# Side-chain swaps in a minibinder against a bacterial DUF4468 domain-containing protein

Target sequence: MRIWHLILSGLIFFSGCGRLIKVPEQKRAITQVYPIQLSKDEIYDRALEWCAKRYISADNAIVVRDKEKGKIICRGTAQYSEYFNFLVDRPFGYSLTIEVKDNKYRVSFDSFIVYYSERDLKSGPAEYEFEISKIKRILAKVAESLRDYISSGVSEKEKKTEEEW

Starting binder: SEAERLKDRIDDLFYLMVQVMRASDRAKDSENGEEIKEIAMQIIEIIEARIMYLSQQLKEVLQ

This is the structural model for those sequences.
Amino acid sequence: MRIWHLILSGLIFFSGCGRLIKVPEQKRAITQVYPIQLSKDEIYDRALEWCAKRYISADNAIVVRDKEKGKIICRGTAQYSEYFNFLVDRPFGYSLTIEVKDNKYRVSFDSFIVYYSERDLKSGPAEYEFEISKIKRILAKVAESLRDYISSGVSEKEKKTEEEW
Amino acid sequence: SEAERLKDRIDDLFYLMVQVMRASDRAKDSENGEEIKEIAMQIIEIIEARIMYLSQQLKEVLQ
């Protein structure tokens, strides 16, 4: 019995380092540029409309709206799941930045904060691979929702643009 | 309720696990950084085992 516990402890020791993989700060954010055949003002208006529909308290969620510069910043919340014999949802906050130019826009997610307990105000920045990877997967779906909304009704008028920000 | 208490304990242990990770990171460049990292990994695995145990109890309470 005790020898088996020592062997198990040794196996746990060698396999336990996966939680300690820290993501470099510059690799935590998500940034993507999307081409689209719309003017700056049309992209901006659609993006702002999506934000207003997406975030229930839009006045508190939309922290920057600058049509002249083509910039929108939103604060949002979402959840990712952890599995420990049971799925446990872990809420997190994020910042969404949308930057708009003629025929393209850039979507960025950063500033991830994980909320471990609201009762005791236990929260902290997401820094480790196990949390960042799940956050990115969730936010990829948010980005897809925004892209679909901006693209709705845009026809097959293809101007091939190779875009760089 | 018992379910709420179990969930709170799981959340507290998860937060503790993250704090152990941060402590290991703070010590990484110290003279004993590799030894501290090995100890931190052992603590993390103990915490994970406890979370798994409490999560099983929570699952049973919710059935």
């Amino acid at each position: 019995m005790r020898i088996w516990h020592l062997i198990l402890s040794g196996l746990i020791f060698f396999s336990g380092c996966g939680r300690l993989i820290k993501v470099p700060e510059q690799k935590r954010a998500i940034t993507q540029v999307y081409p689209i055949q719309l003017s700056k003002d049309e992209i901006y208006d659609r993006a702002l409309e999506w934000c207003a529909k997406r975030y229930i308290s839009a006045d508190n969620a939309i922290v920057v709206r600058d049509k002249e510069k083509g910039k929108i910043i939103c604060r949002g919340t979402a959840q990712y799941s952890e599995y420990f014999n049971f799925l446990v949802d872990r809420p997190f906050g994020y910042s969404l930045t949308i930057e708009v130019k003629d025929n393209k826009y850039r979507v960025s997610f950063d500033s991830f904060i994980v909320y471990y307990s609201e009762r005791d105000l236990k929260s902290g920045p997401a820094e480790y691979e196990f949390e960042i990877s799940k956050i990115k997967r969730i936010l990829a779906k948010v980005a897809e929702s925004l892209r679909d909304y901006i693209s709705s009704g845009v026809s097959e008028k293809e101007k091939k643009t190779e875009e760089e920000w | 309720s018992e379910a709420e208490r179990l969930k709170d304990r799981i959340d507290d242990l998860f937060y503790l696990m993250v704090q152990v990770m941060r402590a290991s990171d703070r010590a990484k460049d110290s003279e004993n950084g590799e030894e501290i990292k090995e100890i931190a990994m052992q603590i993390i695995e103990i915490i994970e085992a406890r979370i798994m145990y409490l999560s099983q109890q929570l699952k049973e309470v919710l059935q």

The binder lays two helices against the target. Helix 1 covers the target's Tyr116 and Tyr128, with aspartates reaching Arg90, Arg119 and Lys122. Helix 2 runs from the target's Arg19 and Leu20 to its Phe84–Phe86 loop. All structures and outcomes here are computed; none is measured.

## Variant 1: Gln8, Trp15, Gln25

The binder gets glutamine in place of Asp8 and Asp25, and tryptophan in place of Tyr15. On the target, Asp8 pairs with Arg119, Tyr15 lies against Tyr116 and Lys122, and Asp25 hydrogen-bonds to Tyr128. The variant is a poorer predicted binder, with no reliable placement. Losing acids beside a basic surface may contribute.

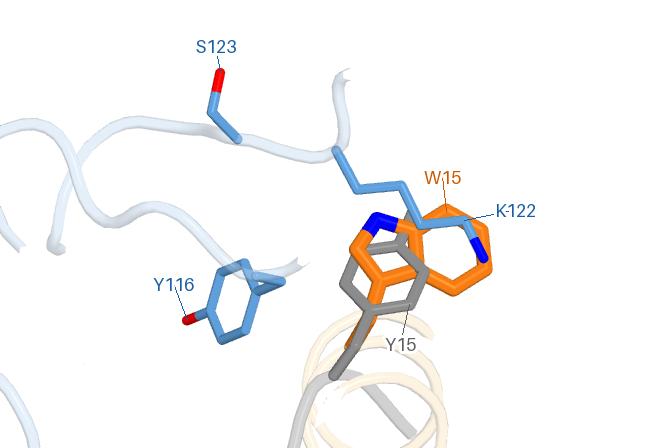
Tryptophan in place of Tyr15 near Tyr116, Lys122 and Ser123, with the old side chain gray, the new one orange and target residues blue. The close-ups each come from a single predicted structure, whose polar contacts are dashed; the discussion ignores those that don't recur across predictions.

## Variant 2: Asn25, Leu37, Ile42

The starting design takes asparagine in place of Asp25, leucine in place of Lys37 and isoleucine in place of Gln42. Asp25 bonds to the target's Tyr128 and Lys37 touches its Leu20; Gln42 has no lasting partner. This comes out behind in the prediction, and the docking is too uncertain to show why.

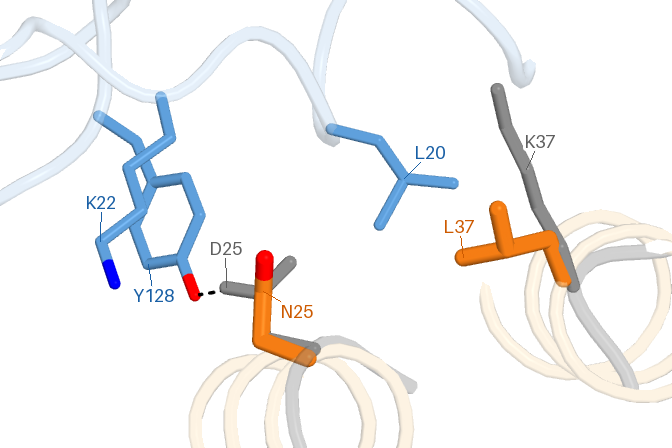
Asparagine in place of Asp25 and leucine in place of Lys37, with the target's Leu20, Lys22 and Tyr128.

## Variant 3: Ile15

The only swap is isoleucine in place of Tyr15, whose ring meets the target's Tyr116 and Lys122. Predicted binding is poorer, and no dependable pose emerges. A short, branched side chain probably cannot replace the broad aromatic face.

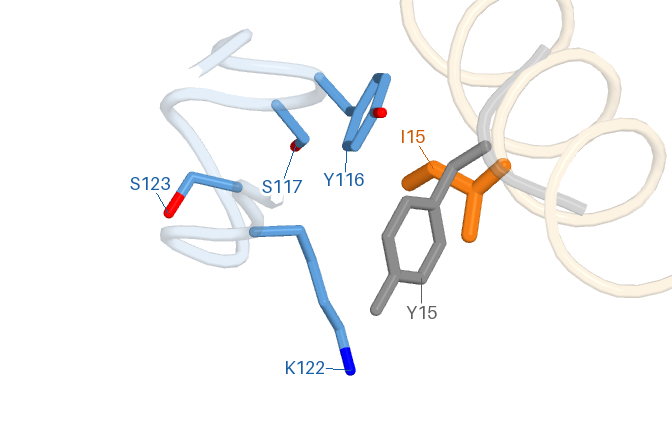
Isoleucine in place of Tyr15, beside the target's Tyr116, Lys122 and Ser123.

## Variant 4: Glu11, Asn25, Arg38

Here glutamate goes in place of Asp11, asparagine in place of Asp25 and arginine in place of Glu38. Asp11 pairs with the target's Arg90, Asp25 bonds to Tyr128, and Glu38 is free. The variant falls far behind in the prediction, without a trustworthy pose. Every variant so far that neutralizes Asp25 has trailed, though none isolates that swap.

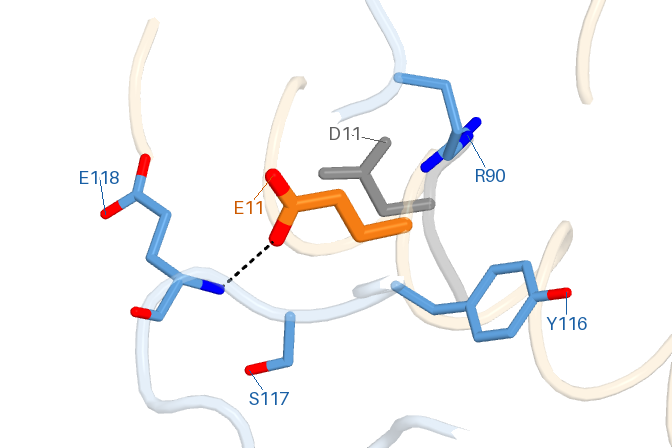
Glutamate in place of Asp11, near the target's Arg90 and Tyr116.

## Variant 5: Trp15, Ala21, Thr52

This variant has tryptophan in place of Tyr15, alanine in place of Met21 and threonine in place of Met52. On the target, Tyr15 meets Tyr116 and Lys122; Met21 reaches Arg19, Leu20, Tyr128 and Phe130; Met52 meets Phe84 and Asn85. The prediction is about level. Trp15 extends to Ser123, while Ala21 keeps only Tyr128 and Thr52 only Asn85, so gains and losses may cancel.

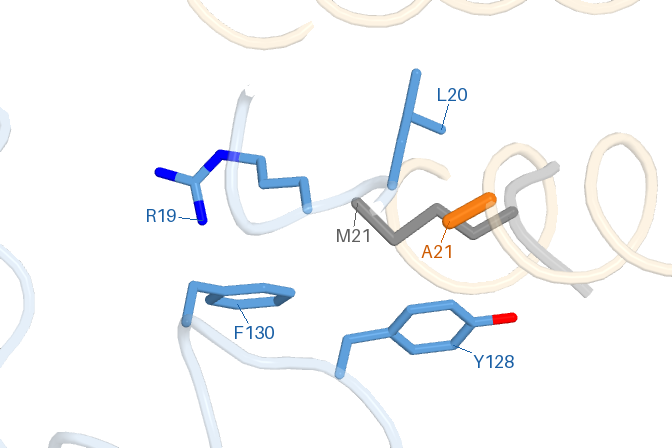
Alanine in place of Met21, with the target's Arg19, Leu20, Tyr128 and Phe130.

## Variant 6: Tyr58

Tyrosine goes in place of Leu58, which rests on the target's Phe86. Predicted binding is essentially unchanged, and the starting design remains the running best. Tyr58 meets the same ring, suggesting that either side chain covers it adequately.

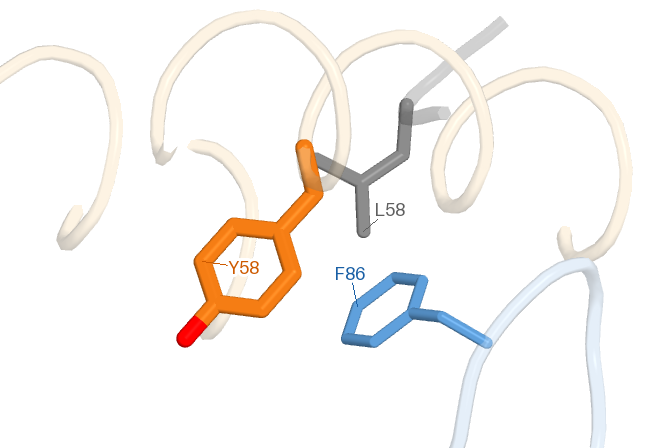
Tyrosine in place of Leu58, next to the target's Phe86.

## Variant 7: Trp15, Ala21, Tyr37, Phe56

Tryptophan in place of Tyr15 and alanine in place of Met21 return, with tyrosine in place of Lys37 and phenylalanine in place of Gln56. The first two old residues contact the target's Tyr116 and Tyr128 patches; Lys37 touches its Leu20, and Gln56 grazes Asn85. This is a better predicted binder and becomes the running best.

The binder shifts, bringing its Ile10 onto the target's Val88. Trp15 holds Tyr116 and Lys122, and Ala21 stays against Tyr128. Neither Tyr37 nor Phe56 finds a steady partner, so the contacts leave the gain largely unexplained.

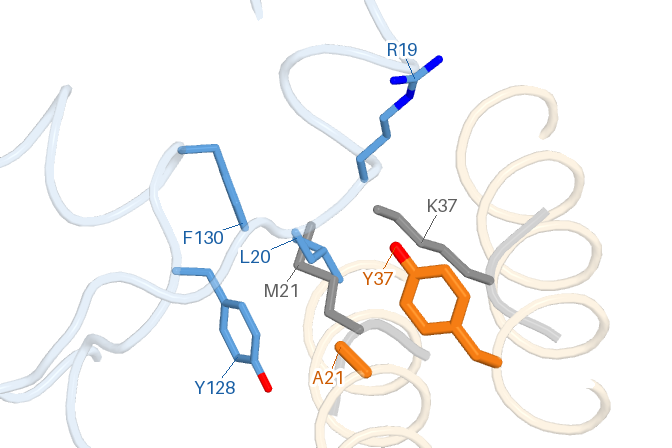
Alanine in place of Met21 and tyrosine in place of Lys37, with the target's Arg19, Leu20, Tyr128 and Phe130.

## Variant 8: Gly55

The swap is glycine in place of Ser55, which now brushes the target's Tyr83. It comes out behind in the prediction. Gly55 skims the Phe84–Phe86 loop and the binder moves, regaining Phe84 contacts but losing Val88 and a salt bridge from Asp25 to the target's Lys22. That trade may be unfavorable here.

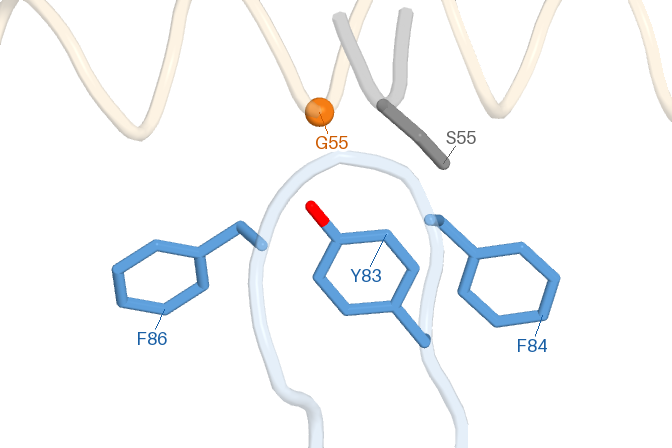
Glycine in place of Ser55, near the target's Tyr83, Phe84 and Phe86.

## Variant 9: Phe8, Glu18, Leu44

The binder receives phenylalanine in place of Asp8, glutamate in place of Val18 and leucine in place of Ile44. The old residues meet the target's Arg119, Tyr116 and Leu20, respectively. The result is a much poorer predicted binder. In a shifted pose, Leu44 keeps Leu20, but Phe8 cannot form the salt bridge, and Glu18, though bonded to Tyr116, sits near the target's Glu131. Both charge changes are plausible costs.

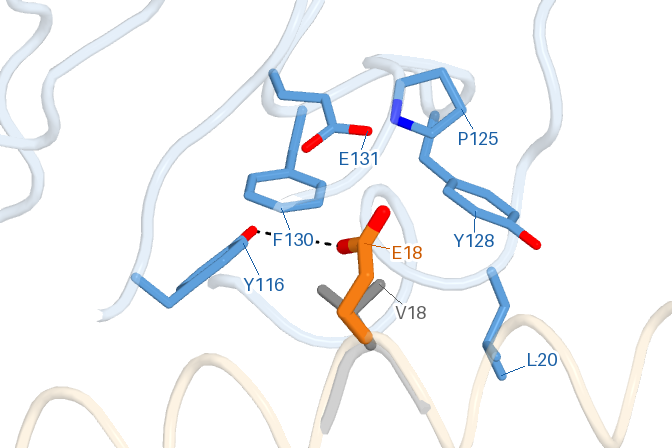
Glutamate in place of Val18, among the target's Tyr116, Tyr128, Phe130 and Glu131.

## Variant 10: Asn22

Asparagine goes in place of the binder's Arg22, which pairs with the target's Glu127, bonds to the Pro125 backbone and contacts Tyr128. The variant comes out ahead in the prediction and is the new running best. Asn22 keeps a backbone hydrogen bond to Tyr128 and adds another bond to it, while Asp25 loses its own. A short amide may suit this spot better than a flexible arginine, despite the lost salt bridge.

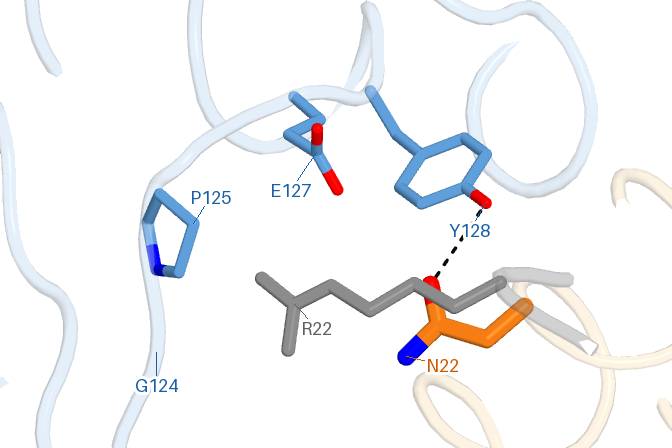
Asparagine in place of Arg22, beside the target's Pro125, Glu127 and Tyr128.

## Variant 11: Phe37, Asp48, Asp52

The swaps are phenylalanine in place of Tyr37 and aspartate in place of both Glu48 and Met52. Tyr37 now touches the target's Leu20, Glu48 pairs with its Arg19, and Met52 has no steady partner. Predicted binding is poorer. Both contacts survive and Asp52 bonds to Tyr83, although the binder's Ala40 leaves Leu20. Aspartate's weak preference for helices might matter.

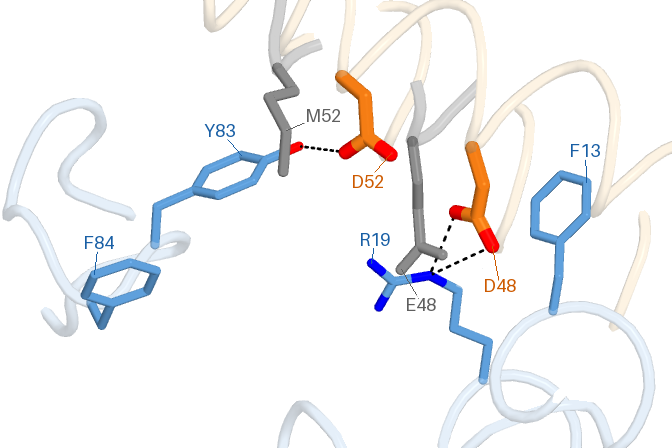
Aspartate in place of Glu48 and Met52, with the target's Arg19, Tyr83 and Phe84.

## Variant 12: Asn11, Ile14, Ala48

This variant puts asparagine in place of Asp11, isoleucine in place of Phe14 and alanine in place of Glu48. The acids pair with the target's Arg90 and Arg19, and Phe14 contacts Glu82, Tyr83 and Tyr116. It lands far behind in the prediction, with no credible docking. Removing both arginine partners is a likely burden, inseparable here from losing the ring.

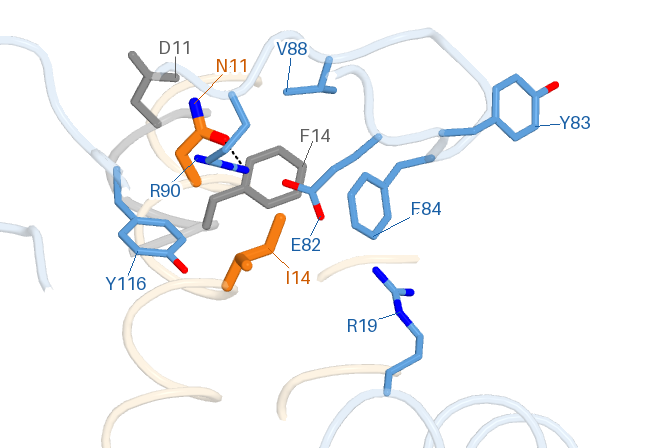
Isoleucine in place of Phe14 and asparagine in place of Asp11, near the target's Glu82, Tyr83, Arg90 and Tyr116.

## Variant 13: Gly55

Glycine in place of Ser55 is tried with Asn22 present; the serine now grazes the target's Leu87. This is a far poorer predicted binder. Gly55 lightly touches Phe84 and Phe86, and the binder shifts, gaining contacts with that loop while Val18 leaves the target's Tyr116 and Ala40 its Leu20. The displacement probably costs more than it returns.

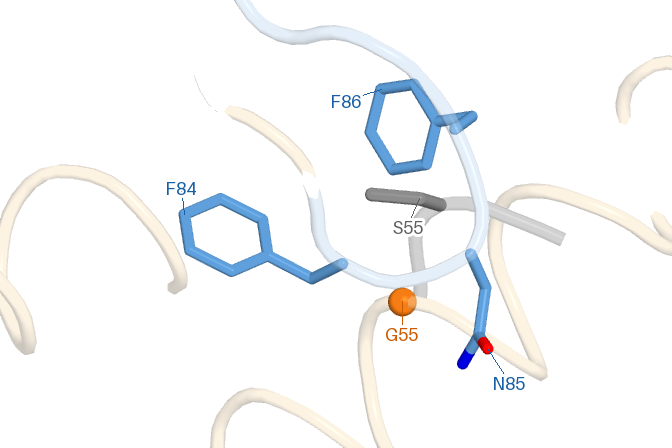
Glycine in place of Ser55, beside the target's Phe84, Asn85 and Phe86.

## Variant 14: Phe37, Val44, Gly55

Glycine in place of Ser55 now comes with phenylalanine in place of Tyr37 and valine in place of Ile44. On the target, Ser55 grazes Leu87, Tyr37 touches Leu20, and Ile44 meets Arg19 and Leu20. The combination is a better predicted binder, and all three swaps carry forward.

Phe37 keeps Leu20, while Val44 and Gly55 touch the target only lightly. The binder resettles, with Met41 reaching the target's Cys17 and Phe14 its Phe84 and Val88. Since glycine alone trailed, its effect seems to depend on context: trimming both positions may let helix 2 seat evenly.

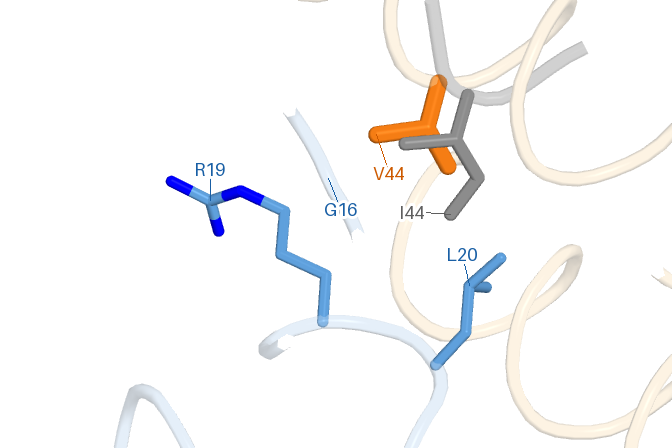
Valine in place of Ile44, near the target's Gly16, Arg19 and Leu20.

## Variant 15: Asn11, Tyr15, Met21

Asparagine in place of Asp11 accompanies two reversions, tyrosine in place of Trp15 and methionine in place of Ala21. On the target, Asp11 now only skims Arg90 and Tyr116; Trp15 covers Tyr116, Lys122 and Ser123; Ala21 meets Leu20 and Tyr128. The prediction puts this far behind. Asn11 hydrogen-bonds to Arg90 without a complementary charge, Tyr15 misses Ser123, and Met21 regains Arg19 and Phe130. More contact at position 21 does not rescue the set.

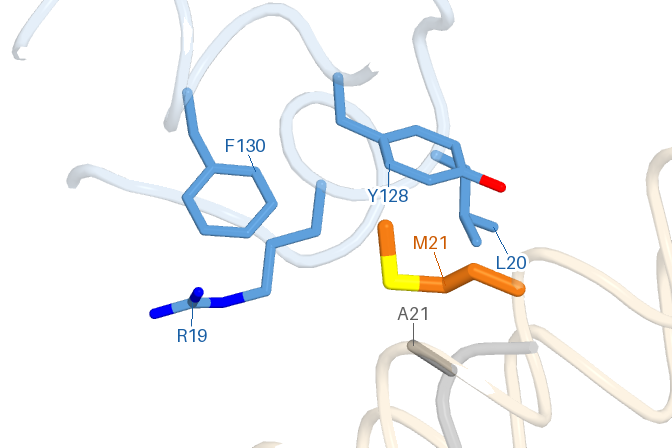
Methionine in place of Ala21, with the target's Arg19, Leu20, Tyr128 and Phe130.

## Variant 16: Phe12, Val58, Phe62

Phenylalanine goes in place of Asp12 and Leu62, and valine in place of Leu58. Asp12 pairs with the target's Lys122 near Asp120, Leu58 touches Phe86, and Leu62 is currently free. Predicted binding is much poorer. Val58 retains Phe86, but neither new ring finds a partner. The lost Lys122 salt bridge is a reasonable suspect.

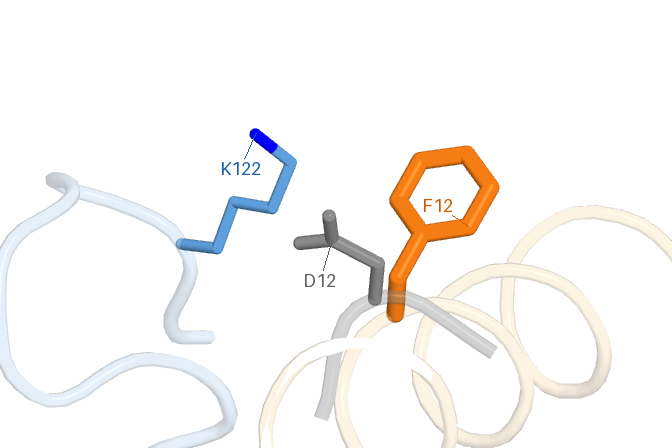
Phenylalanine in place of Asp12, near the target's Lys122.

## Variant 17: Met14, Asn24, Lys52

The binder takes methionine in place of Phe14, asparagine in place of Ser24 and lysine in place of Met52. Phe14 meets the target's Phe84, Val88 and Tyr116, Ser24 is free, and Met52 contacts Phe84 and Asn85. This comes out ahead in the prediction and becomes the running best.

Met14 fits against Glu82, Phe84 and Tyr116, and Ile10 recovers Val88. Lys52 keeps Phe84 and the backbone bond to Asn85, while Asn24 brushes the target's Leu20. Methionine's flexibility may help, but no swap is isolated.

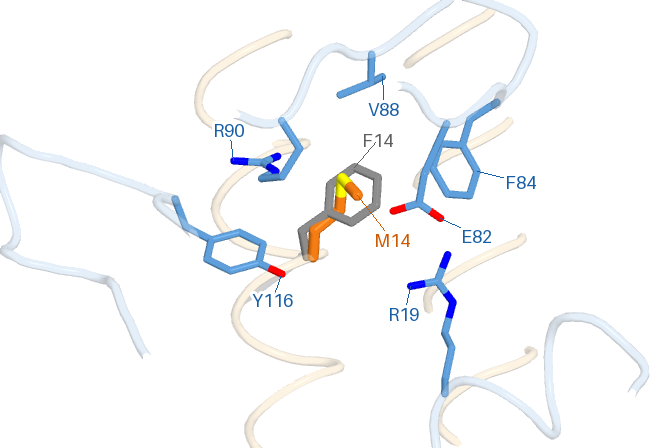
Methionine in place of Phe14, among the target's Glu82, Phe84, Val88 and Tyr116.

## Variant 18: Ile14, Val21, Phe33, Tyr59

The swaps are isoleucine in place of Met14, valine in place of Ala21, phenylalanine in place of Gly33 and tyrosine in place of Lys59. On the target, Met14 meets Glu82, Phe84 and Tyr116, Ala21 meets Tyr128, and Lys59 bonds to the Asn85 backbone; Gly33 is free. The variant is a far poorer predicted binder.

Ile14 trades Glu82 and Phe84 for Arg90, Tyr59 loses the hydrogen bond, and Phe33 merely grazes the target's His5. Val21 adds the target's Leu20, but the backbone bonds from positions 21 and 22 to Tyr128 disappear, possibly through crowding.

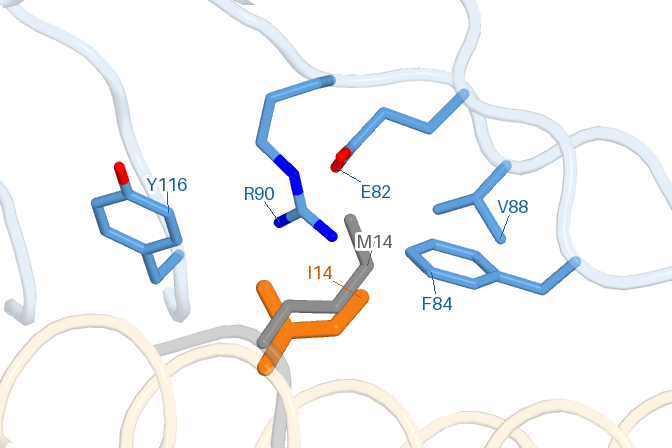
Isoleucine in place of Met14, with the target's Glu82, Phe84, Arg90 and Tyr116.

## The final design

Variant 17 is the best overall, a far better predicted binder than the start, with a confidently modelled interface. It accumulates the swaps of variants 7, 10, 14 and 17.

Final binder: SEAERLKDRIDDLMWLMVQVANANDRAKDSENGEEIFEIAMQIVEIIEARIKYLGFQLKEVLQ

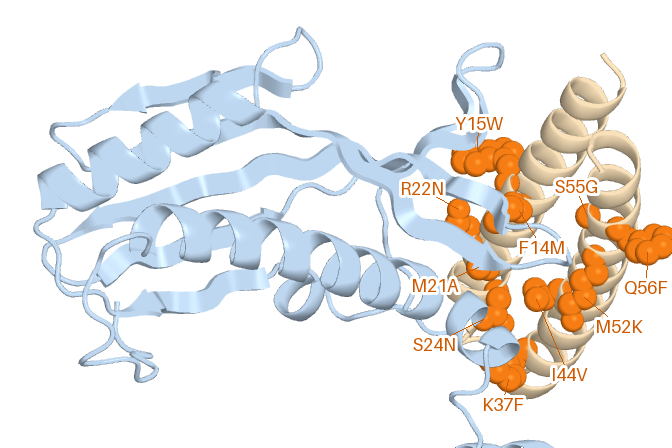
The final complex, with the target pale blue, the binder pale orange and side chains that differ from the start as orange spheres.

## What this target wants

The predictions favor acids at binder positions 8, 11, 12, 25 and 48, facing the target's Arg119, Arg90, Lys122, Lys22 and Arg19, respectively. Every variant altering one trailed, though always alongside other swaps.

On helix 1, they favor an aromatic ring at 15 against Tyr116 and Lys122, and a short amide at 22 bonding to Tyr128; single swaps support both. Methionine at 14, valine at 18 and alanine at 21 complete this face.

On helix 2, Phe37, Ala40 and Met41 surround the target's Leu20, with Phe37 also reaching its Trp4 and Ile7. Ile51, Lys52, Leu58, Lys59 and Leu62 line the Phe84–Phe86 loop, and position 58 also tolerates tyrosine. Glycine at 55 is favored only in combination with Phe37 and Val44.

The predictions argue against isoleucine at 15 and glycine at 55 on its own. Less directly, they discourage isoleucine at 14, an acid at 18, and trading a salt bridge for a hydrophobic ring.